# Fitting a helical minibinder to a BLUF domain protein

How can two helices cover a surface where oily and aromatic side chains lie among charged ones? Burying hydrophobic groups is generally favorable, but stripping water from a charge is costly unless it gains a partner. That is the problem posed by this target, a Rhodospirillales protein containing a blue light sensing, FAD-binding BLUF domain. All complexes here are computer models, and the binding outcomes are predicted from them, not measured.

Target: MLRCIGYVSDMVNIDNAKNDIANIIASAAAFNDKNNITGIMAYYDGCVLQIIEGESHVIGELYERIGKDSRHRDLVRIYDAEIERRSFDGWKMALVNIDDMPKEVRSSCINFMKNNLSNSPSRDDQYDEIKALIHGFSMNLVIDKFFSNQI

Starting binder: MTEAQRKLLEERNRKLDESFEEEMAKAEAAFQKLFEENKGDSEAVAEIKQMQENYKGLMYLLHWIFKKKNLHDVLQEQ

The two are predicted to dock like this:
Amino acid sequence: MLRCIGYVSDMVNIDNAKNDIANIIASAAAFNDKNNITGIMAYYDGCVLQIIEGESHVIGELYERIGKDSRHRDLVRIYDAEIERRSFDGWKMALVNIDDMPKEVRSSCINFMKNNLSNSPSRDDQYDEIKALIHGFSMNLVIDKFFSNQI
Amino acid sequence: MTEAQRKLLEERNRKLDESFEEEMAKAEAAFQKLFEENKGDSEAVAEIKQMQENYKGLMYLLHWIFKKKNLHDVLQEQ
């Protein structure tokens, strides 16, 4: 049974973030290859997005380890679902460079990366269910739909 | 890249673009429903608007990523 988890977080030490990201990528590639995990990581200005996929219990264990990593904080799970097919097969951990994106859509992506976690509203508990519903609904439609059409 | 590879890439990207446009349209409708349900609550409307912008940013990022994945996969097929 395959599972996909997507999350965002903030790097704790922005001055060392490039080095921390490089070390995370190197460790993740080796671990993911050994455990048949595929995924991507996007990084911008201290903000991290990661999407990982693999066997359900392996992904769950990996996500717990990620949550204990002191190099980042304010971790928010934006997607967590059983999947029928891998979205990133052949990519043990690809680093996505946002600077390569078309200029007209780059600002929306940067805004997403910067505003997802640190701009949690002060009205937190009342809207958490709405936020989770929107994120879960949107991610399920995007990932599963794209890859259902590829096969 | 061969002509066959180019045509395969174009076909996969066309399907990806269709799916992307469909999902963006569905999301637009869902967010408009949320705006209407929360009309008059300016704090909720502001939060829903920020969620919509965040969703759009994520969708553009995923769309770009999957175009790169299509290219990678087509080039790996011999």

Each mutant is made from, and compared with, the working design, meaning the best so far. Swaps always refer to the binder.

## Helix 2 and the target loops

Problem: Binder K68 only grazes target W91. What does K68L do?

Solution: Predicted affinity rises, and this becomes the working design. Leucine also only grazes the ring, though it may suit that setting better than a charge. New contacts elsewhere, including binder F66 with target V142, could contribute.

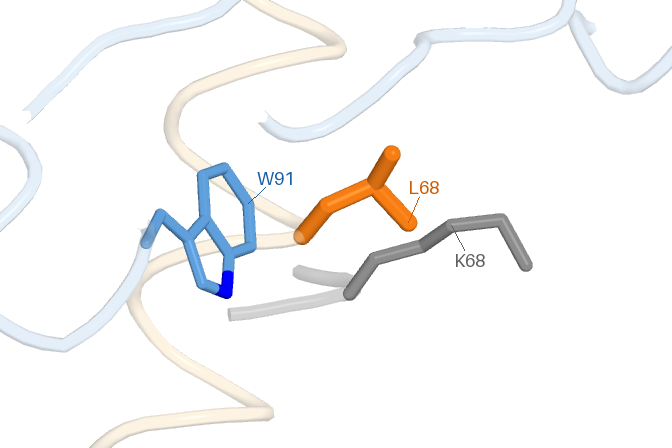
K68L beside target W91, with the old side chain gray, the new one orange and the target blue. The close-ups each come from a single predicted structure, whose polar contacts are dashed; the text counts only contacts that most of the models share.

Problem: Binder Q50 skims target N111 and N115, Y55 lies against target I134 and F137, Y60 against target V105 and S108, and L68 near target W91. How does Q50N/Y55G/Y60F/L68A fare?

Solution: It underperforms in silico and is dropped. N50 hydrogen-bonds to target N115 and F60 keeps its partners, but G55 loses most of tyrosine's contact. Glycine also destabilizes helices, making it a plausible but unproven cause.

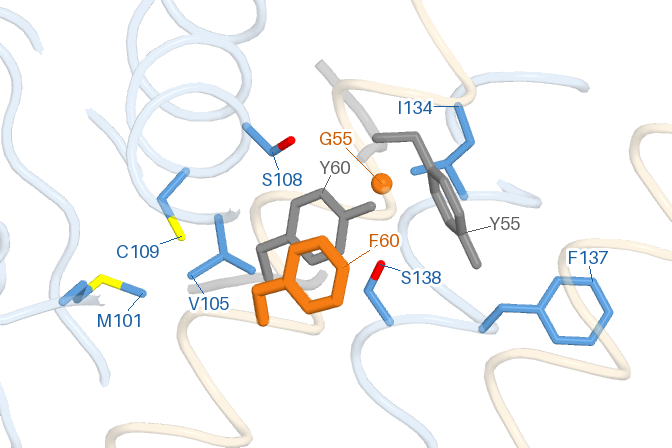
Y60F and Y55G with target V105, S108, I134 and F137.

Problem: Binder K15 brushes target N149 and I151, Y55 and M59 border target F137, and K69 lies along target F88, D89 and W91, hydrogen-bonding to the D89 backbone. What about K15H/Y55V/M59Y/K69V?

Solution: The modelled interaction gets weaker, so the working design stays. H15 meets target I151 and Y59 bonds to the target L133 backbone, but V69 loses target D89 and W91. Losing lysine's reach and hydrogen bond may outweigh the gains.

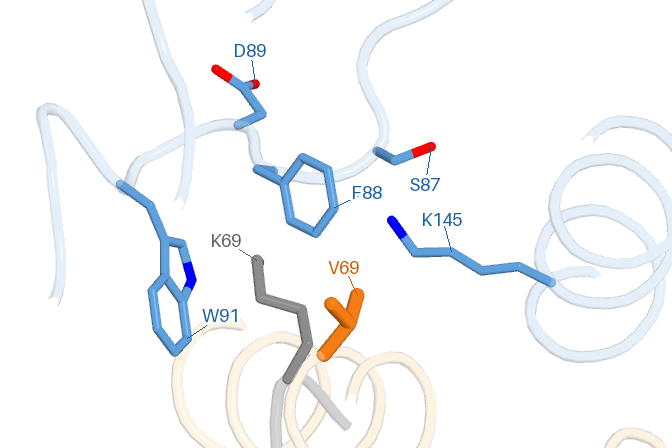
K69V with target F88, D89, W91 and K145.

## The rim of the interface

Problem: Binder E47 rests against target Y127 and hydrogen-bonds to it. Does E47D matter?

Solution: The swap is predicted to be harmless, without gain, and is not kept. Aspartate preserves both interactions, suggesting that either acid can reach.

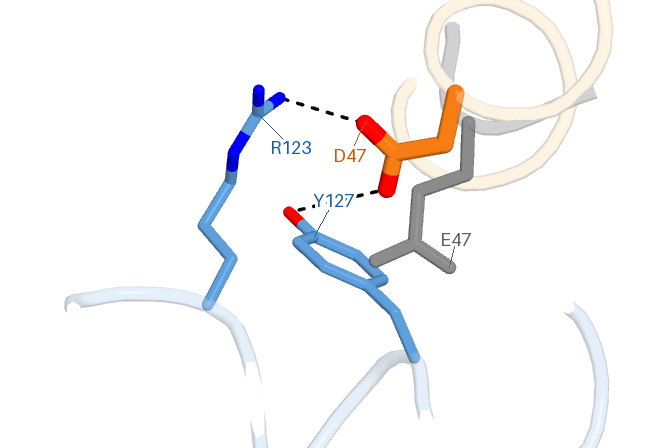
E47D near target R123 and Y127, with the old binder overlaid on the new pose.

Problem: Binder L16 lightly touches target L141. What follows from L16R?

Solution: Predicted affinity falls, and leucine stays. Arginine makes the same slight contact, so the contacts offer little explanation. A charge beside a hydrophobic patch may be costly.

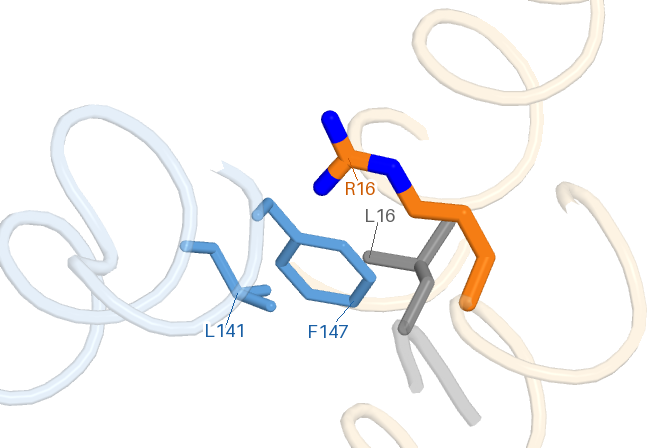
L16R with target L141 and F147.

Problem: Binder E47 bonds to target Y127, M51 contacts target Y127 and I130, W64 covers target D100, M101 and P102, and L68 grazes target W91. How does E47R/M51L/W64Y/L68K compare?

Solution: Predicted affinity is about level, and nothing is adopted. R47 forms a salt bridge with target E129, which L51 also touches, and Y64 adds target V96. Undoing K68L may offset any benefit.

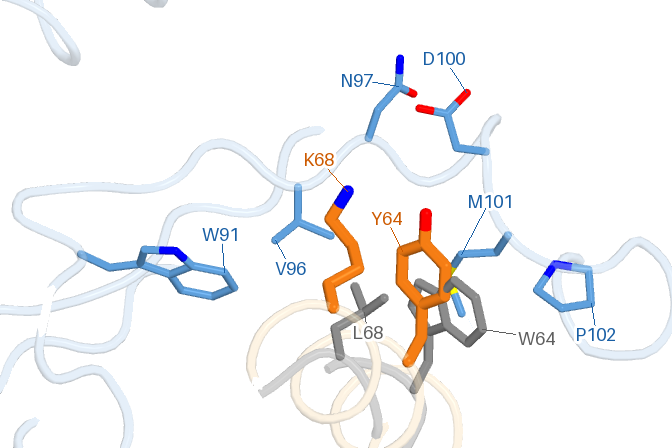
W64Y and L68K with target W91, V96, D100, M101 and P102.

## The target tryptophan and the hydrophobic center

Problem: Binder F20 skims target L141, E23 skims target F137 and N140, and H72 sits against target W91. What does F20I/E23P/H72W bring?

Solution: The modelled interaction hardly changes, and the working design stands. I20 has no lasting contact, P23 meets target L141 and K145, and W72 retains target W91. Proline usually strains helices, but no net cost appears here.

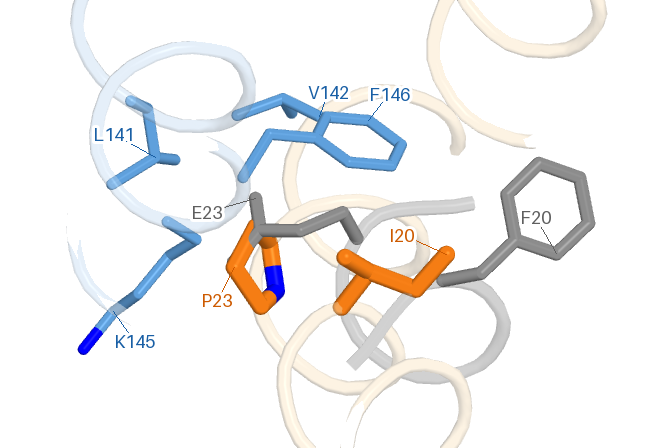
E23P and F20I near target L141 and K145, with the old binder overlaid on the new pose.

Problem: Binder H72 leans on target W91. What happens with H72L?

Solution: Predicted affinity falls sharply, and the swap is discarded. The model yields no reliable placement, so new contacts cannot be read. Since histidine and tryptophan are both accommodated, this position may need a flat ring.

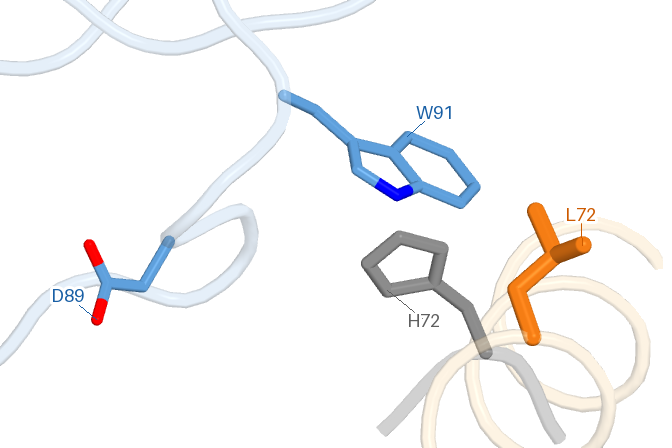
H72L with target D89 and W91.

Problem: Binder L61 nestles among target L49, M101 and C109. How does L61S do?

Solution: It is expected to hurt greatly, so leucine remains. Serine keeps only target C109, and binder I65 loses target F88. A small polar side chain probably leaves this hydrophobic pocket underfilled.

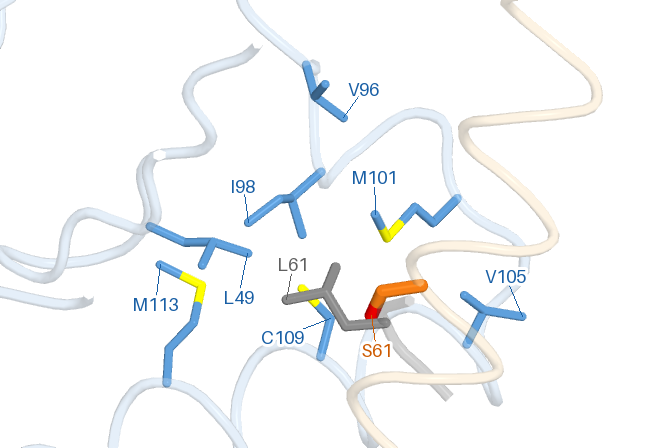
L61S among target L49, M101 and C109.

## Both helices against the target's C-terminal region

Problem: Binder F31 just reaches target I130. What is the effect of F31L?

Solution: The mutant performs about equally in silico and is not retained. Leucine settles against target I134, while binder N38 loses a hydrogen bond to target Q126, perhaps an even trade.

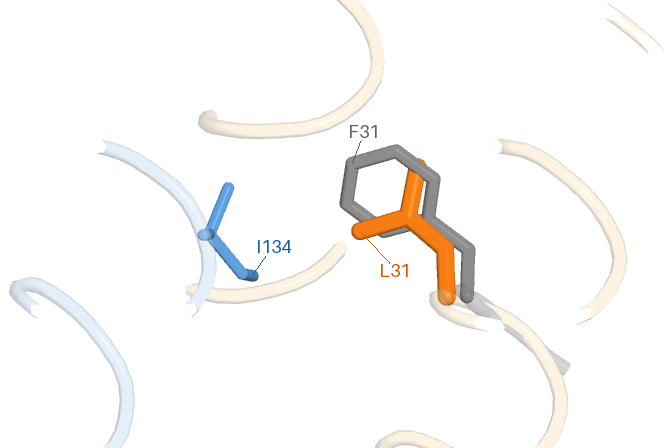
F31L beside target I134, with the old binder overlaid on the new pose.

Problem: Binder E47 bonds to target Y127, M59 brushes target F137 and L141, and W64 covers target D100 through P102. What comes of E47R/M59A/W64Y?

Solution: The combination is predicted to be helpful and is carried forward. Y64 again adds target V96, R47 and A59 lack steady partners, and binder F31 and M51 gain target L133. E47R and W64Y also appeared in a neutral mutant, so the difference may lie in shrinking binder position 59 or retaining M51 and L68.

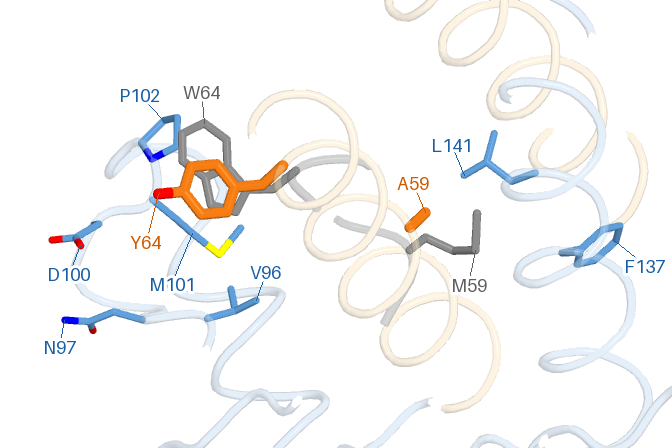
W64Y and M59A with target V96, M101, F137 and L141.

Problem: Binder S19 contacts target K145, Y55 target F137, and H72 target W91. Where does S19V/Y55V/H72W lead?

Solution: The modelled interaction gets stronger, and all three swaps join the working design. The binder shifts, setting V19 against target F137, N140 and L141. V55 makes only light contacts, and W72 keeps target W91. Hydrophobic packing by helix 1 may explain the gain, though no swap is isolated.

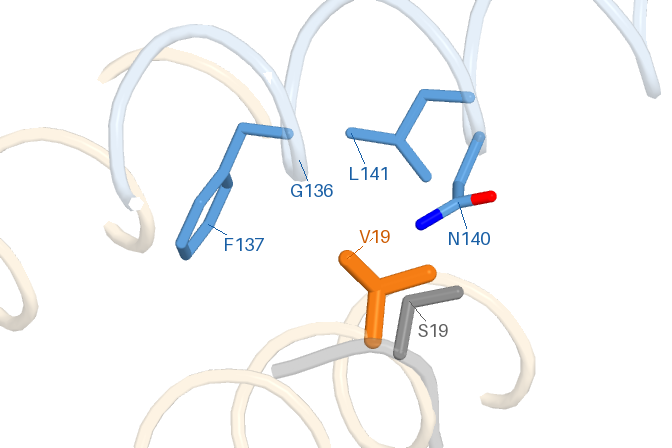
S19V near target F137, N140 and L141, with the old binder overlaid on the new pose.

Problem: Binder V55 skims target E129, I130 and L133. L58 contacts target F112, I130, L133 and I134, and L62 target L133, I134 and F137. What about V55E/L58I/L62I?

Solution: It is predicted to be very harmful and is dropped. The binder moves: E55 hydrogen-bonds to target S138, I58 keeps only target F112, and I62 meets target V142. Isoleucine's branching near the backbone, the added charge, or both may disrupt the hydrophobic fit.

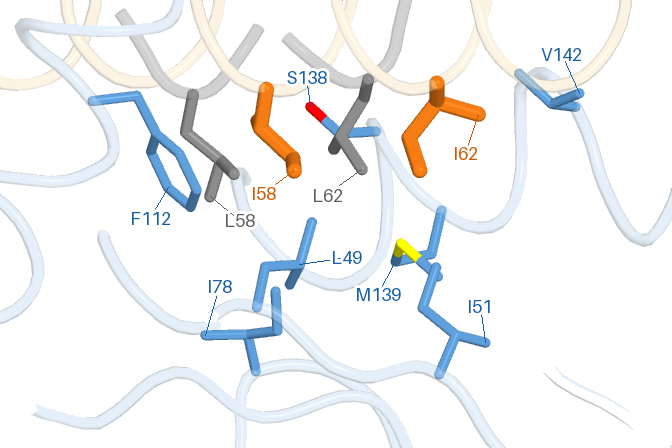
L58I and L62I with target F112, S138 and V142.

Problem: Binder E23 lies on target L133, G136 and F137, K56 grazes target S108, and F66 spans target S87, F88, F137 and L141. How does E23Y/K56Y/F66Q fare?

Solution: Predicted affinity falls, leaving the working design unchanged. In a shifted pose, Y23 keeps only target L133, Y56 has no steady partner, and Q66 merely brushes target F137. Losing the ring that bridges two target patches is a likely contributor.

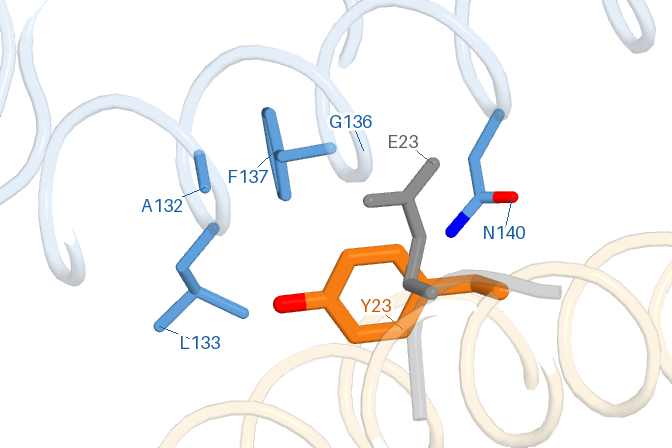
E23Y with target L133, G136 and F137.

## The polar flanks

Problem: Binder L8 has no lasting contact, K15 touches target D144, F20 rests on target F137, and A30 skims target E129. What does L8I/K15R/F20K/A30R do?

Solution: It outperforms the working design in silico and replaces it. R30 forms a salt bridge with target E129, K20 retains target F137, R15 grazes target N140 and L141, and I8 remains unengaged. The charge pair plausibly helps, but it is not tested alone.

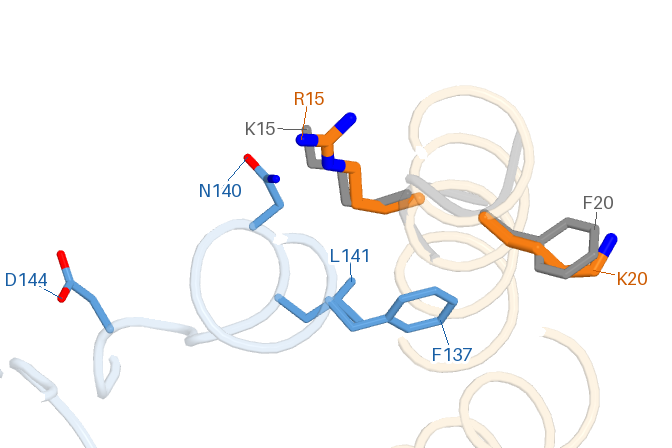
K15R and F20K with target F137, N140, L141 and D144.

Problem: Binder M51 contacts target I130, while binder I48 and N70 lack steady partners. Does I48L/M51A/N70I change anything?

Solution: Predicted affinity holds roughly steady, and the swaps are left behind. A51 meets target Q126, L48 brushes target D125, and I70 stays unengaged. Methionine's bulk seems dispensable in this setting.

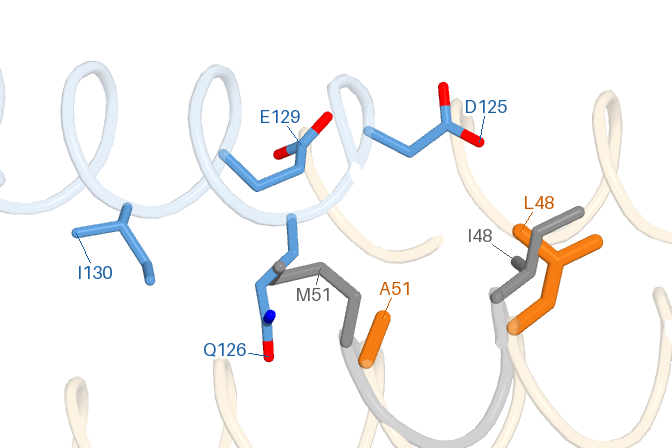
M51A and I48L with target D125, Q126 and I130.

Problem: Binder V19 contacts target N140 and L141, R30 pairs with target E129, and N54 touches target F112 while hydrogen-bonding to target N115. What follows from V19S/R30A/N54Q?

Solution: The set is expected to hurt and is not kept. S19 hydrogen-bonds to target D144 and Q54 to the target N115 backbone, but A30 cannot form the salt bridge. The new bonds apparently fail to repay the lost packing and charge pairing.

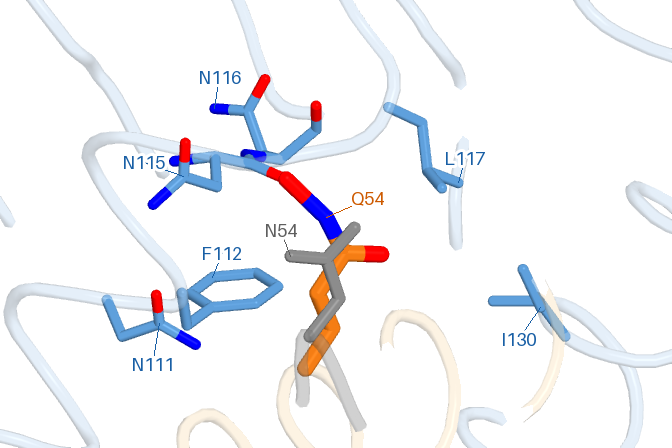
N54Q with target F112, N115 and N116.

## What the target asks of a binder

The best design carries L8I/K15R/S19V/F20K/A30R/E47R/Y55V/M59A/W64Y/K68L/H72W and far outperforms the starting binder in silico.

Final binder: MTEAQRKILEERNRRLDEVKEEEMAKAEARFQKLFEENKGDSEAVARIKQMQENVKGLAYLLHYIFKLKNLWDVLQEQ

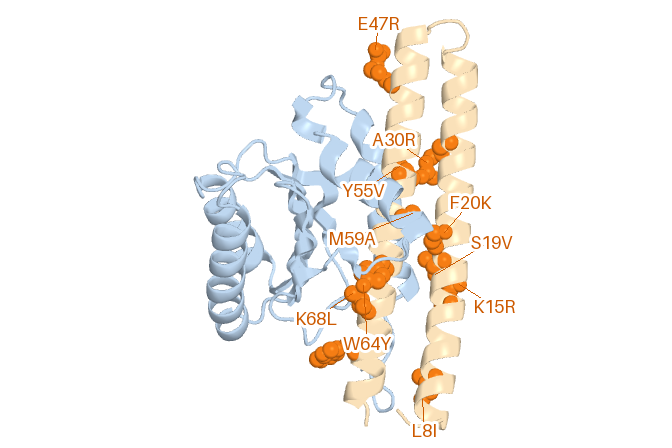
The final complex, with the target pale blue, the binder pale orange and changed side chains as orange spheres.

The predictions favor a hydrophobic face on helix 2. Binder L58 and L62 cover target L133 and I134, while binder I65 and F66 meet target F88. Leucine is strongly preferred to serine at binder position 61, although that comparison comes from an earlier pose. Around target W91, the models favor binder L68, a ring at position 72, and K69 reaching the target D89 backbone.

Grouped swaps give more tentative support to binder Y64 against target V96, a small side chain at binder position 59, and R30 opposite target E129. On helix 1, nonpolar L16 and V19 suit the patch around target L141.

The predictions argue against arginine at binder position 16 and leucine at 72. Less certainly, they disfavor glycine or glutamate at 55, isoleucine at 58 and 62, glutamine at 66, and trading established packing for new hydrogen bonds.